# Reading a Nanobody Interface on PilZ, One Mutation at a Time

P65 is the residue to notice first: a rigid, greasy proline in a loop of the target, with L64 and V66 on either side. Nearby lie more hydrophobic residues, among them I35, V61, L71 and F87, and a few acidic ones, D37, D91 and E92. What should a binder place against such a surface?

The target is the pilus assembly protein PilZ from Gammaproteobacteria, and the binder is a nanobody. No binder described here has been made or tested; the structures are modelled and the effects on binding are predicted. Residues are numbered sequentially along each chain, not by an antibody scheme.

Target sequence: MVDNDRRVHSRTALSAKVKVVHEQFGEFVFSTRDISDGGVFIVLNDEPFAPQLGDKVTVQVQGLPVPAPTLDMVVVRQTNDGFGLQFDQNDE

Starting binder sequence: QVQLQESGGGLVQAGGSLRLSCAASGSSISNYDMGWYRQAPGKLRELVAAILTDGRTYYADSVKGRFTISRDNAKNTVYLQMNSLKAEDTAVYYCNAWNISRRSMGFYWGQGTQVTVSS

Folding the sequences together gives this model.
Amino acid sequence: MVDNDRRVHSRTALSAKVKVVHEQFGEFVFSTRDISDGGVFIVLNDEPFAPQLGDKVTVQVQGLPVPAPTLDMVVVRQTNDGFGLQFDQNDE
Amino acid sequence: QVQLQESGGGLVQAGGSLRLSCAASGSSISNYDMGWYRQAPGKLRELVAAILTDGRTYYADSVKGRFTISRDNAKNTVYLQMNSLKAEDTAVYYCNAWNISRRSMGFYWGQGTQVTVSS
């Protein structure tokens, strides 16, 4: 028996939005489903955004009082609902 | 890993005051920028006030001079003092904590507390 209703509806409505820039596809603002220490899942709703796994993007959380840092991330997962992104593991 | 619990909302007459509290657990708020957002029915969520880890504060123009955000790291709590309340301040108020860096993305919300201002 799986309890899939652990969140109040208002929490879901408060998901962050992120600006994602891909060199080929350009700039988009997506809603997110999950944000965690290692990554973020962006929700795709008809945007013309079709990256390959391994593609690099930049990601910036929106709606903060100062501009968030621009984050270097990599597309690591694709589902019917969108894309999973993880921090780029470059040794800079 | 941070849980936030708002309190202090309620019904108040226009011109009155309320103090909202956001108690944090799971981690120290000293590591997070903190903010209050609000959402009225049928409207987009908007930033009301924020206090950064370095002490800088930010306020929406609509509340500047009437609202004051403060942080008490010893009590692990952030406050929003709301004075001279107006009907347009009626909304659910949400506490938010974030720490976003090039290698981590912390972003947490509380459950919200209702503020209703009657005329």

In the starting model, binder residues A50, L52 and Y58 of CDR2 meet P65 and V66, while CDR3 covers the hydrophobic residues beyond. Each trial changes the current lead, and a mutation is kept only if the prediction improves.

## Trial 1: A50K

Position 50 of the binder is in CDR2. What happens when its small alanine becomes a long, positively charged lysine?

Result: A50K is predicted to diminish binding greatly, and the lead stays as it is. A50 rests against the target's P65; with K50, the model finds no placement it can trust. A likely reason is that a charged chain suits a greasy proline poorly.

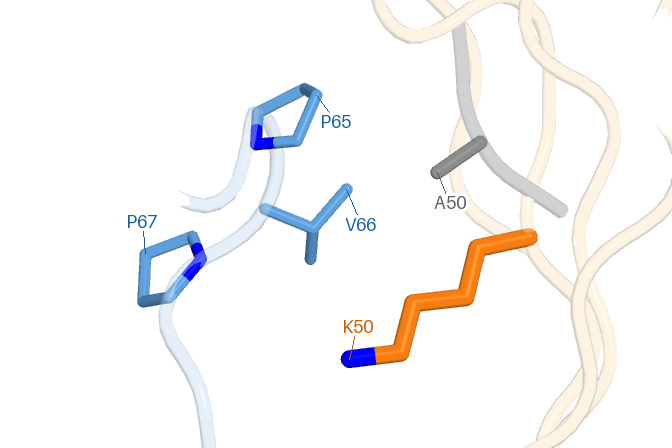
A50K, with the old side chain gray, the new one orange and target residues P65, V66 and P67 blue. Here and below, any dashes link polar atoms that lie close in one sampled model; the text goes by what most predictions agree on, which may be fewer bonds.

## Trial 2: L52K/Y58N

Two more CDR2 residues change together: leucine to lysine at 52, and tyrosine to asparagine at 58. How does the binder respond?

Result: the pair is strongly disfavored by the calculation and is dropped. L52 touches the target's V66, and Y58 covers both P65 and V66. The variant has no reliable pose. Both mutations put polar groups where hydrophobic contact was, which probably hurts, but the trial cannot divide the blame.

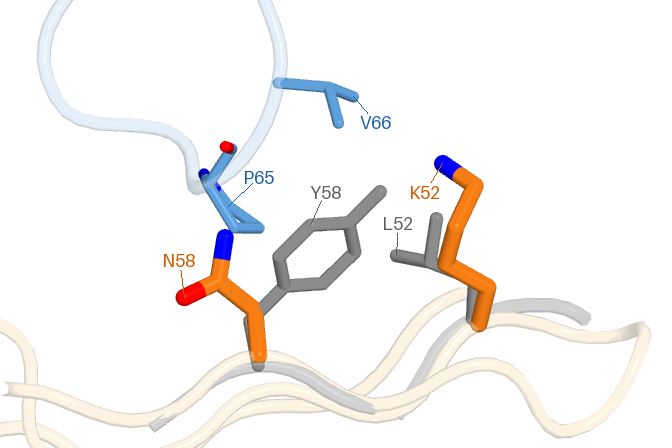
L52K and Y58N, laid onto the earlier design's pose, near target residues P65 and V66.

## Trial 3: R102K/S104Y/M105L

Now CDR3 changes at three places: arginine to lysine, serine to tyrosine, and methionine to leucine. Does the trio help or hurt?

Result: the trio is superior by the score, and all three mutations join the current lead. L105 keeps the target's I35 and F87, gives up V61, and adds D37 and L71, along with a backbone-to-backbone hydrogen bond to D37. K102 and Y104 make only light contact. Elsewhere, Y94 loses L14 and W109 loses a hydrogen bond to L14's backbone. The new contacts at 105 may outweigh those losses, though no single mutation can claim the gain.

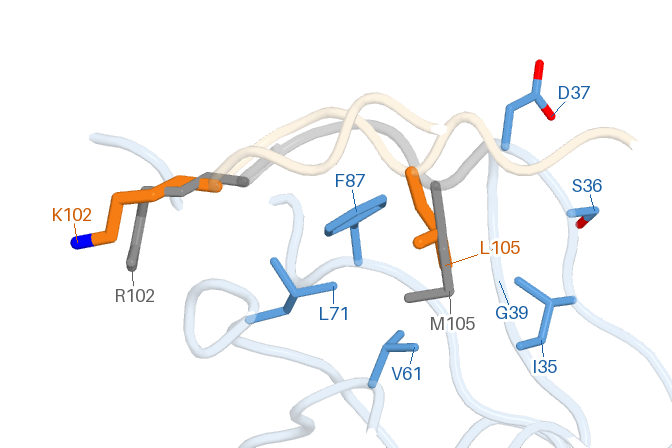
R102K and M105L near target residues I35, D37, V61, L71 and F87.

## Trial 4: F107E

Position 107 lies near the end of CDR3. What if its phenylalanine becomes a negatively charged glutamate?

Result: F107E is expected to hurt badly, and F107 stays. The phenylalanine sits against the target's I35, whereas the glutamate variant cannot be placed with confidence. The simplest inference is that a negative charge is a poor partner for isoleucine.

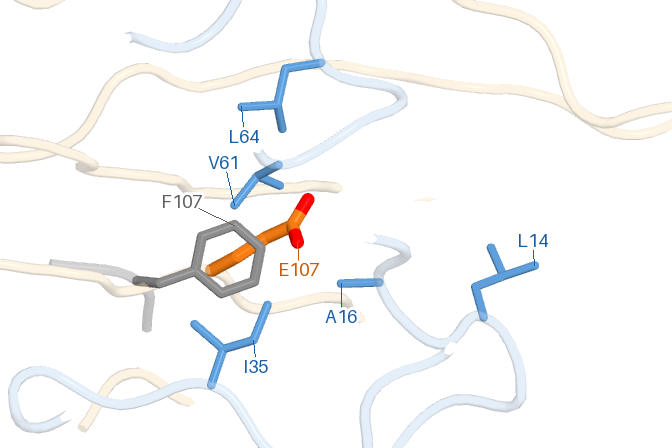
F107E near target residues L14, A16, I35, V61 and L64.

## Trial 5: L52I/I100L/R103L

Here two hydrophobic residues are reshaped, L52 in CDR2 and I100 in CDR3, while R103 in CDR3 trades its charge for leucine. Where does that leave the binder?

Result: inferior by the score, so none of the three is kept. I52 loses the target's V66 and only grazes P65. L100 holds V61 and P69 but lets go of L71. L103 still brushes F87 but no longer reaches D91. Thinner hydrophobic contact at 52 and 100 may explain the drop, but the three effects are not separated.

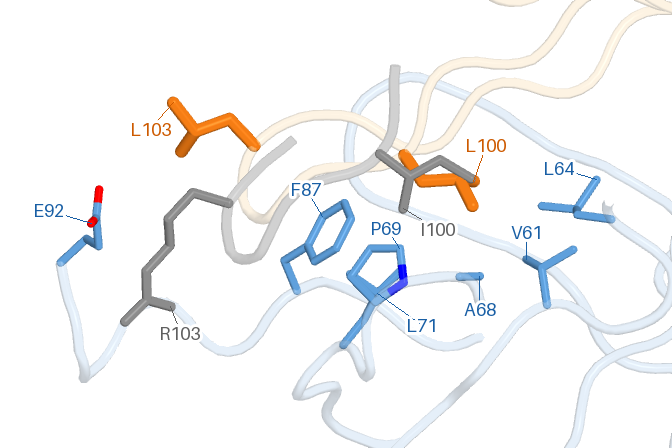
I100L and R103L near target residues V61, P69, L71, F87 and E92.

## Trial 6: Y58M/W98M

Two aromatic residues, Y58 in CDR2 and W98 in CDR3, both become methionine. Can a flexible hydrophobic chain stand in for a ring?

Result: the double mutation is predicted to be strongly deleterious and is rejected. Y58 covers the target's P65 and V66, and W98 covers L64 and P65; the variant has no dependable pose. Losing aromatic surface may be the problem, but the pair does not show at which position.

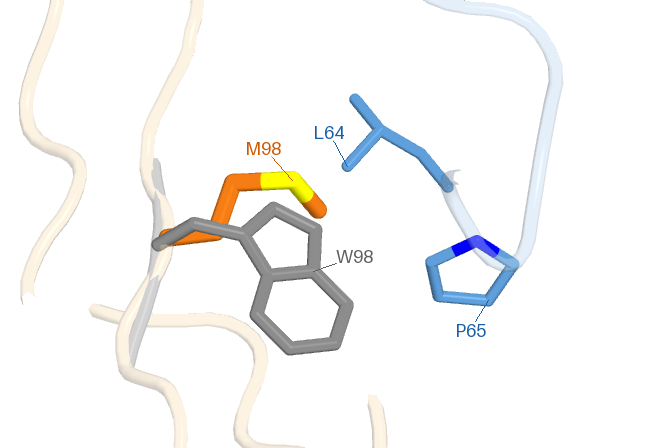
W98M near target residues L64 and P65.

## Trial 7: L105S

Return to position 105, now leucine. What does a small, polar serine do there?

Result: L105S is predicted to diminish binding by a large margin, and L105 remains. The leucine touches the target's I35, D37, L71 and F87 and shares a backbone hydrogen bond with D37. No trustworthy pose is found for S105. Serine is probably too small and too polar for this hydrophobic spot.

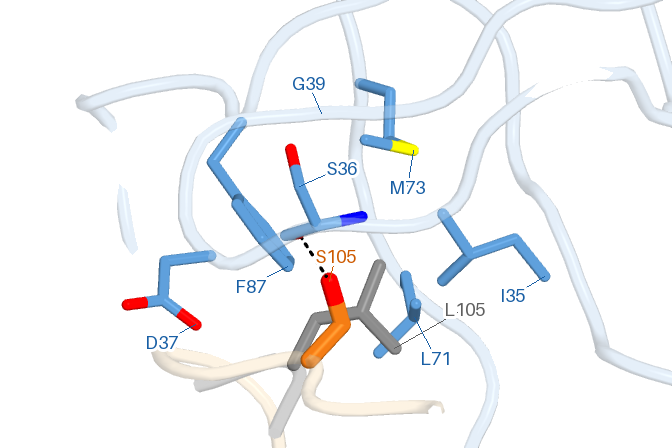
L105S near target residues I35, D37, L71 and F87.

## Trial 8: W98N

W98 changes again, this time alone and to asparagine. How much depends on the tryptophan?

Result: W98N is predicted to be neutral, so the lead keeps W98. N98 holds on to the target's L64 but loses P65, while Y94 of the binder regains L14. That exchange may balance out. Tryptophan therefore looks replaceable here, which makes Y58M the likelier culprit in trial 6, without proving it.

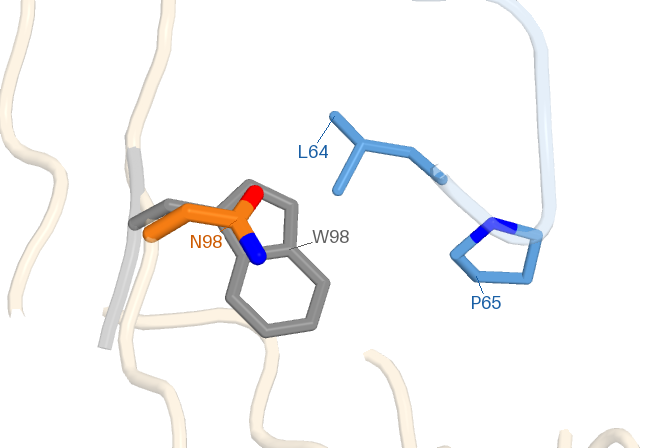
W98N near target residues L64 and P65.

## Trial 9: S101T/F107L

In CDR3, serine 101 gains a methyl group as threonine, and phenylalanine 107 becomes leucine. Which way does the prediction move?

Result: this pair is predicted to boost binding, and both mutations are carried forward. T101 brushes the target's P69, L71 and F87 just as S101 did, and L107 keeps the contact with I35. Y94 also regains L14. Leucine preserves the hydrophobic character at 107, but the contacts do not say which mutation brings the gain.

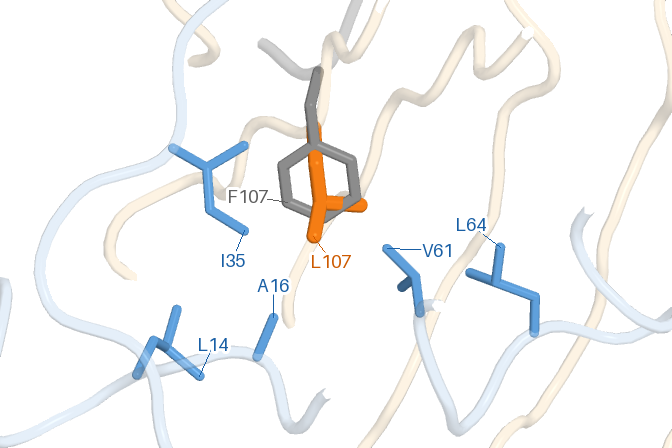
F107L near target residues L14, A16, I35, V61 and L64.

## Trial 10: K102Y/L105S

Lysine 102 becomes tyrosine, and serine is tried once more at 105. What does the combination do?

Result: it is heavily disfavored by the calculation, and the lead is unchanged. K102 had a hydrogen bond to the backbone of the target's T70, and L105 touched I35, L71 and F87 while sharing its backbone bond with D37. The variant cannot be placed reliably. Since L105S alone fared just as badly in trial 7, it may account for this result; K102Y stays unjudged.

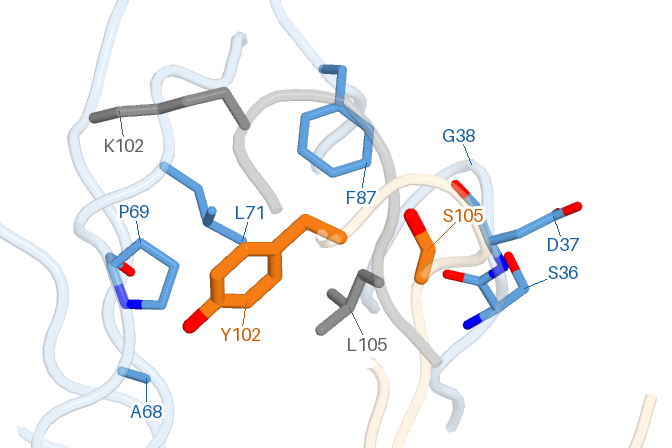
K102Y and L105S, laid onto the earlier design's pose, near target residues D37, P69, L71 and F87.

## Trial 11: L105N

Asparagine is close to leucine in size but polar. Is size enough at position 105?

Result: L105N is expected to hurt severely, so leucine stays. Its contacts with the target's I35, L71 and F87 have no reliable counterpart in the variant. Because asparagine nearly matches leucine in size, polarity is the likelier fault.

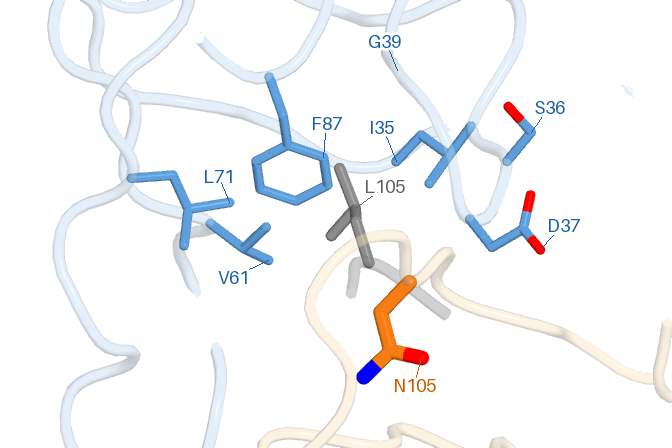
L105N, laid onto the earlier design's pose, near target residues I35, D37, L71 and F87.

## Trial 12: I100F/R103E

I100 grows into phenylalanine while R103 flips from positive to negative. What is the net effect?

Result: the pair is predicted to be deleterious, and neither mutation is kept. F100 gains the target's L64 but loses L71, keeping V61 and P69. E103 lightly touches D37 and F87, as R103 did, and L105 adds G39. Placing a negative charge near acidic D37 is a plausible cost, though I100F may share it.

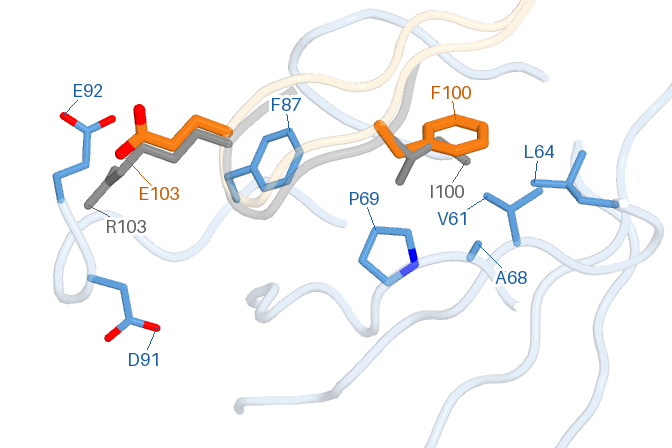
I100F and R103E near target residues V61, L64, P69, F87, D91 and E92.

## Trial 13: R103Y/Y104H/L105F

Three neighbors in CDR3 change: arginine to tyrosine, tyrosine to histidine, and leucine to the larger phenylalanine. Does more ring surface pay?

Result: inferior by the score, and the lead stands. F105 keeps the target's I35, L71 and F87 and adds V40 and V61, yet the backbone hydrogen bond with D37 disappears. H104 has a weaker hold on D37 than Y104, and Y103 loses D37 altogether. Weaker contact with D37 may outweigh the added hydrophobic contact, but the trio leaves this open.

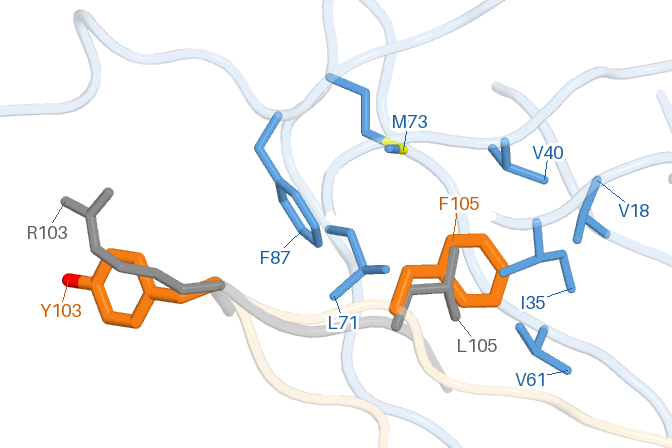
R103Y and L105F near target residues I35, V40, V61, L71 and F87.

## Trial 14: M34V/L107Y

M34 in CDR1 becomes valine, and L107 becomes tyrosine. What changes at the interface?

Result: the pair is favored by the calculation, and both mutations enter the lead. Y107 keeps the target's I35 and adds A16 and V61, plausibly because tyrosine is larger. Position 34 has no steady contact with the target before or after, so its share is unknown.

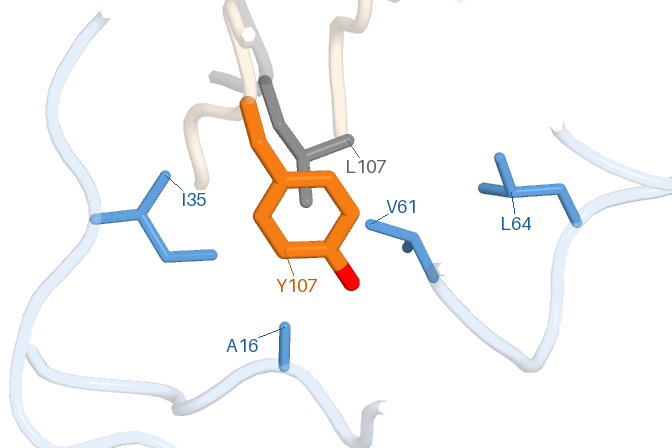
L107Y near target residues A16, I35, V61 and L64.

## Trial 15: N96L

N96, at the start of CDR3, becomes leucine. Does swapping a polar side chain for a hydrophobic one matter here?

Result: N96L is predicted to be beneficial and is kept. Both residues touch the target's L64 only lightly, so the contacts do not explain the gain. Leucine's greasier character near L64 is at least consistent with it.

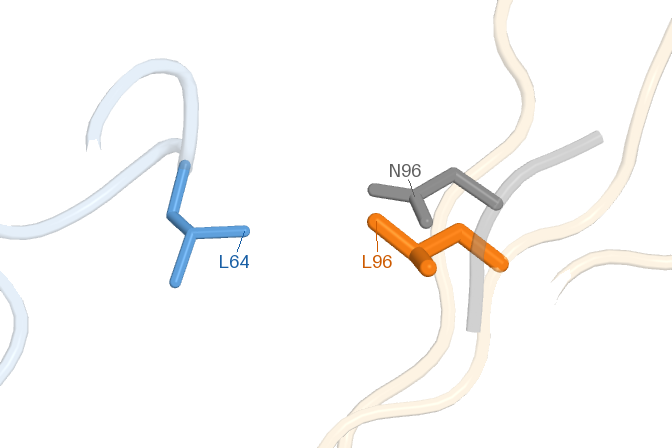
N96L near target residue L64.

## Trial 16: R103T/Y107G/Y108Q

Three CDR3 side chains shrink or lose a ring or charge: arginine to threonine, tyrosine to glycine, and tyrosine to glutamine. What becomes of the interface?

Result: the trio is predicted to diminish binding greatly, and none of it is kept. R103 had a salt bridge with the target's E92, which T103 cannot form. G107 only grazes I35, losing A16 and V61, and Q108 trades light contact with D37 for light contact with H9 and T12. Y104 gains a hydrogen bond to D37 and W109 gains T12, but R45 and Y94 both lose L14, and R45 also loses its hydrogen bond to S15's backbone. The lost charge pairing and bulk probably cost more than the gains return, though the shares are unknown.

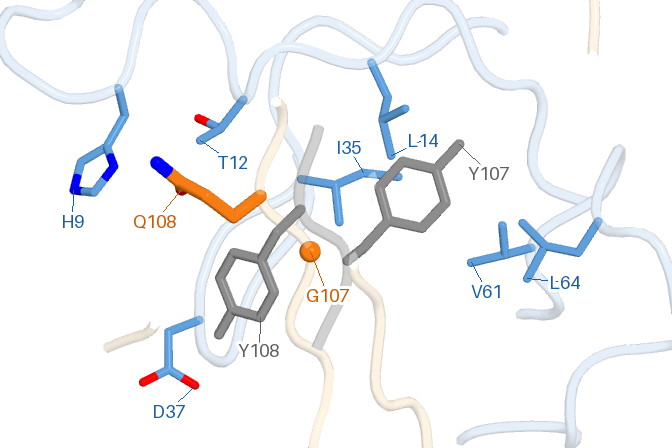
Y107G and Y108Q near target residues H9, T12, I35, D37 and V61.

## The Final Design

The best design is the lead after trial 15. It carries M34V, N96L, S101T, R102K, S104Y, M105L and F107Y, and its predicted binding is far better than the start's.

Final binder sequence: QVQLQESGGGLVQAGGSLRLSCAASGSSISNYDVGWYRQAPGKLRELVAAILTDGRTYYADSVKGRFTISRDNAKNTVYLQMNSLKAEDTAVYYCLAWNITKRYLGYYWGQGTQVTVSS

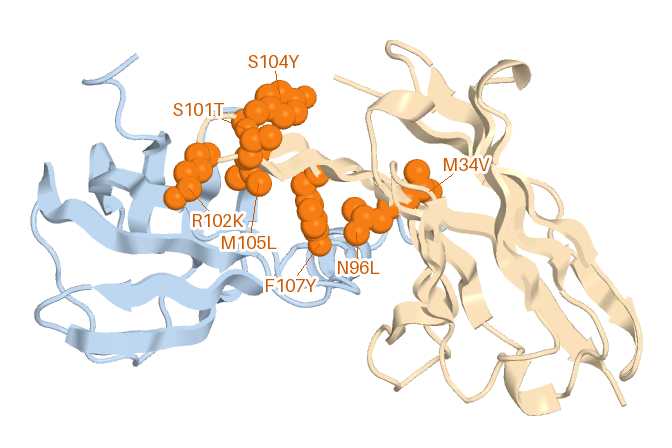
The whole final complex, with the target pale blue, the binder pale orange and the side chains that differ from the start shown as orange spheres.

## What This Target Wants from a Binder

Around the target's P65 and V66, the predictions favor a small residue at binder position 50, leucine at 52 and tyrosine at 58. Lysine at 50 fails on its own; the alternatives at 52 and 58 were tried only in groups. W98 fits L64 and P65, but asparagine scores about as well.

In CDR3, position 105 gives the clearest lesson. Leucine suits the pocket of I35, L71 and F87, while serine and asparagine each fail alone. Position 107 wants hydrophobic or aromatic bulk against I35: phenylalanine, leucine and tyrosine all appear in leads, whereas glutamate fails alone. Leucine at 96 is favored by itself, for reasons the contacts leave unclear.

Isoleucine at 100 and arginine at 103 outlast every replacement, and R103 can pair with the target's acidic E92. Y104 sits well beside D37. These three preferences are more tentative, because every alternative was tested in company.

Overall, the predictions favor hydrophobic side chains against the target's greasy surface and a positive charge near its acidic edge. They advise against charge facing P65 or I35, and against polar residues at position 105.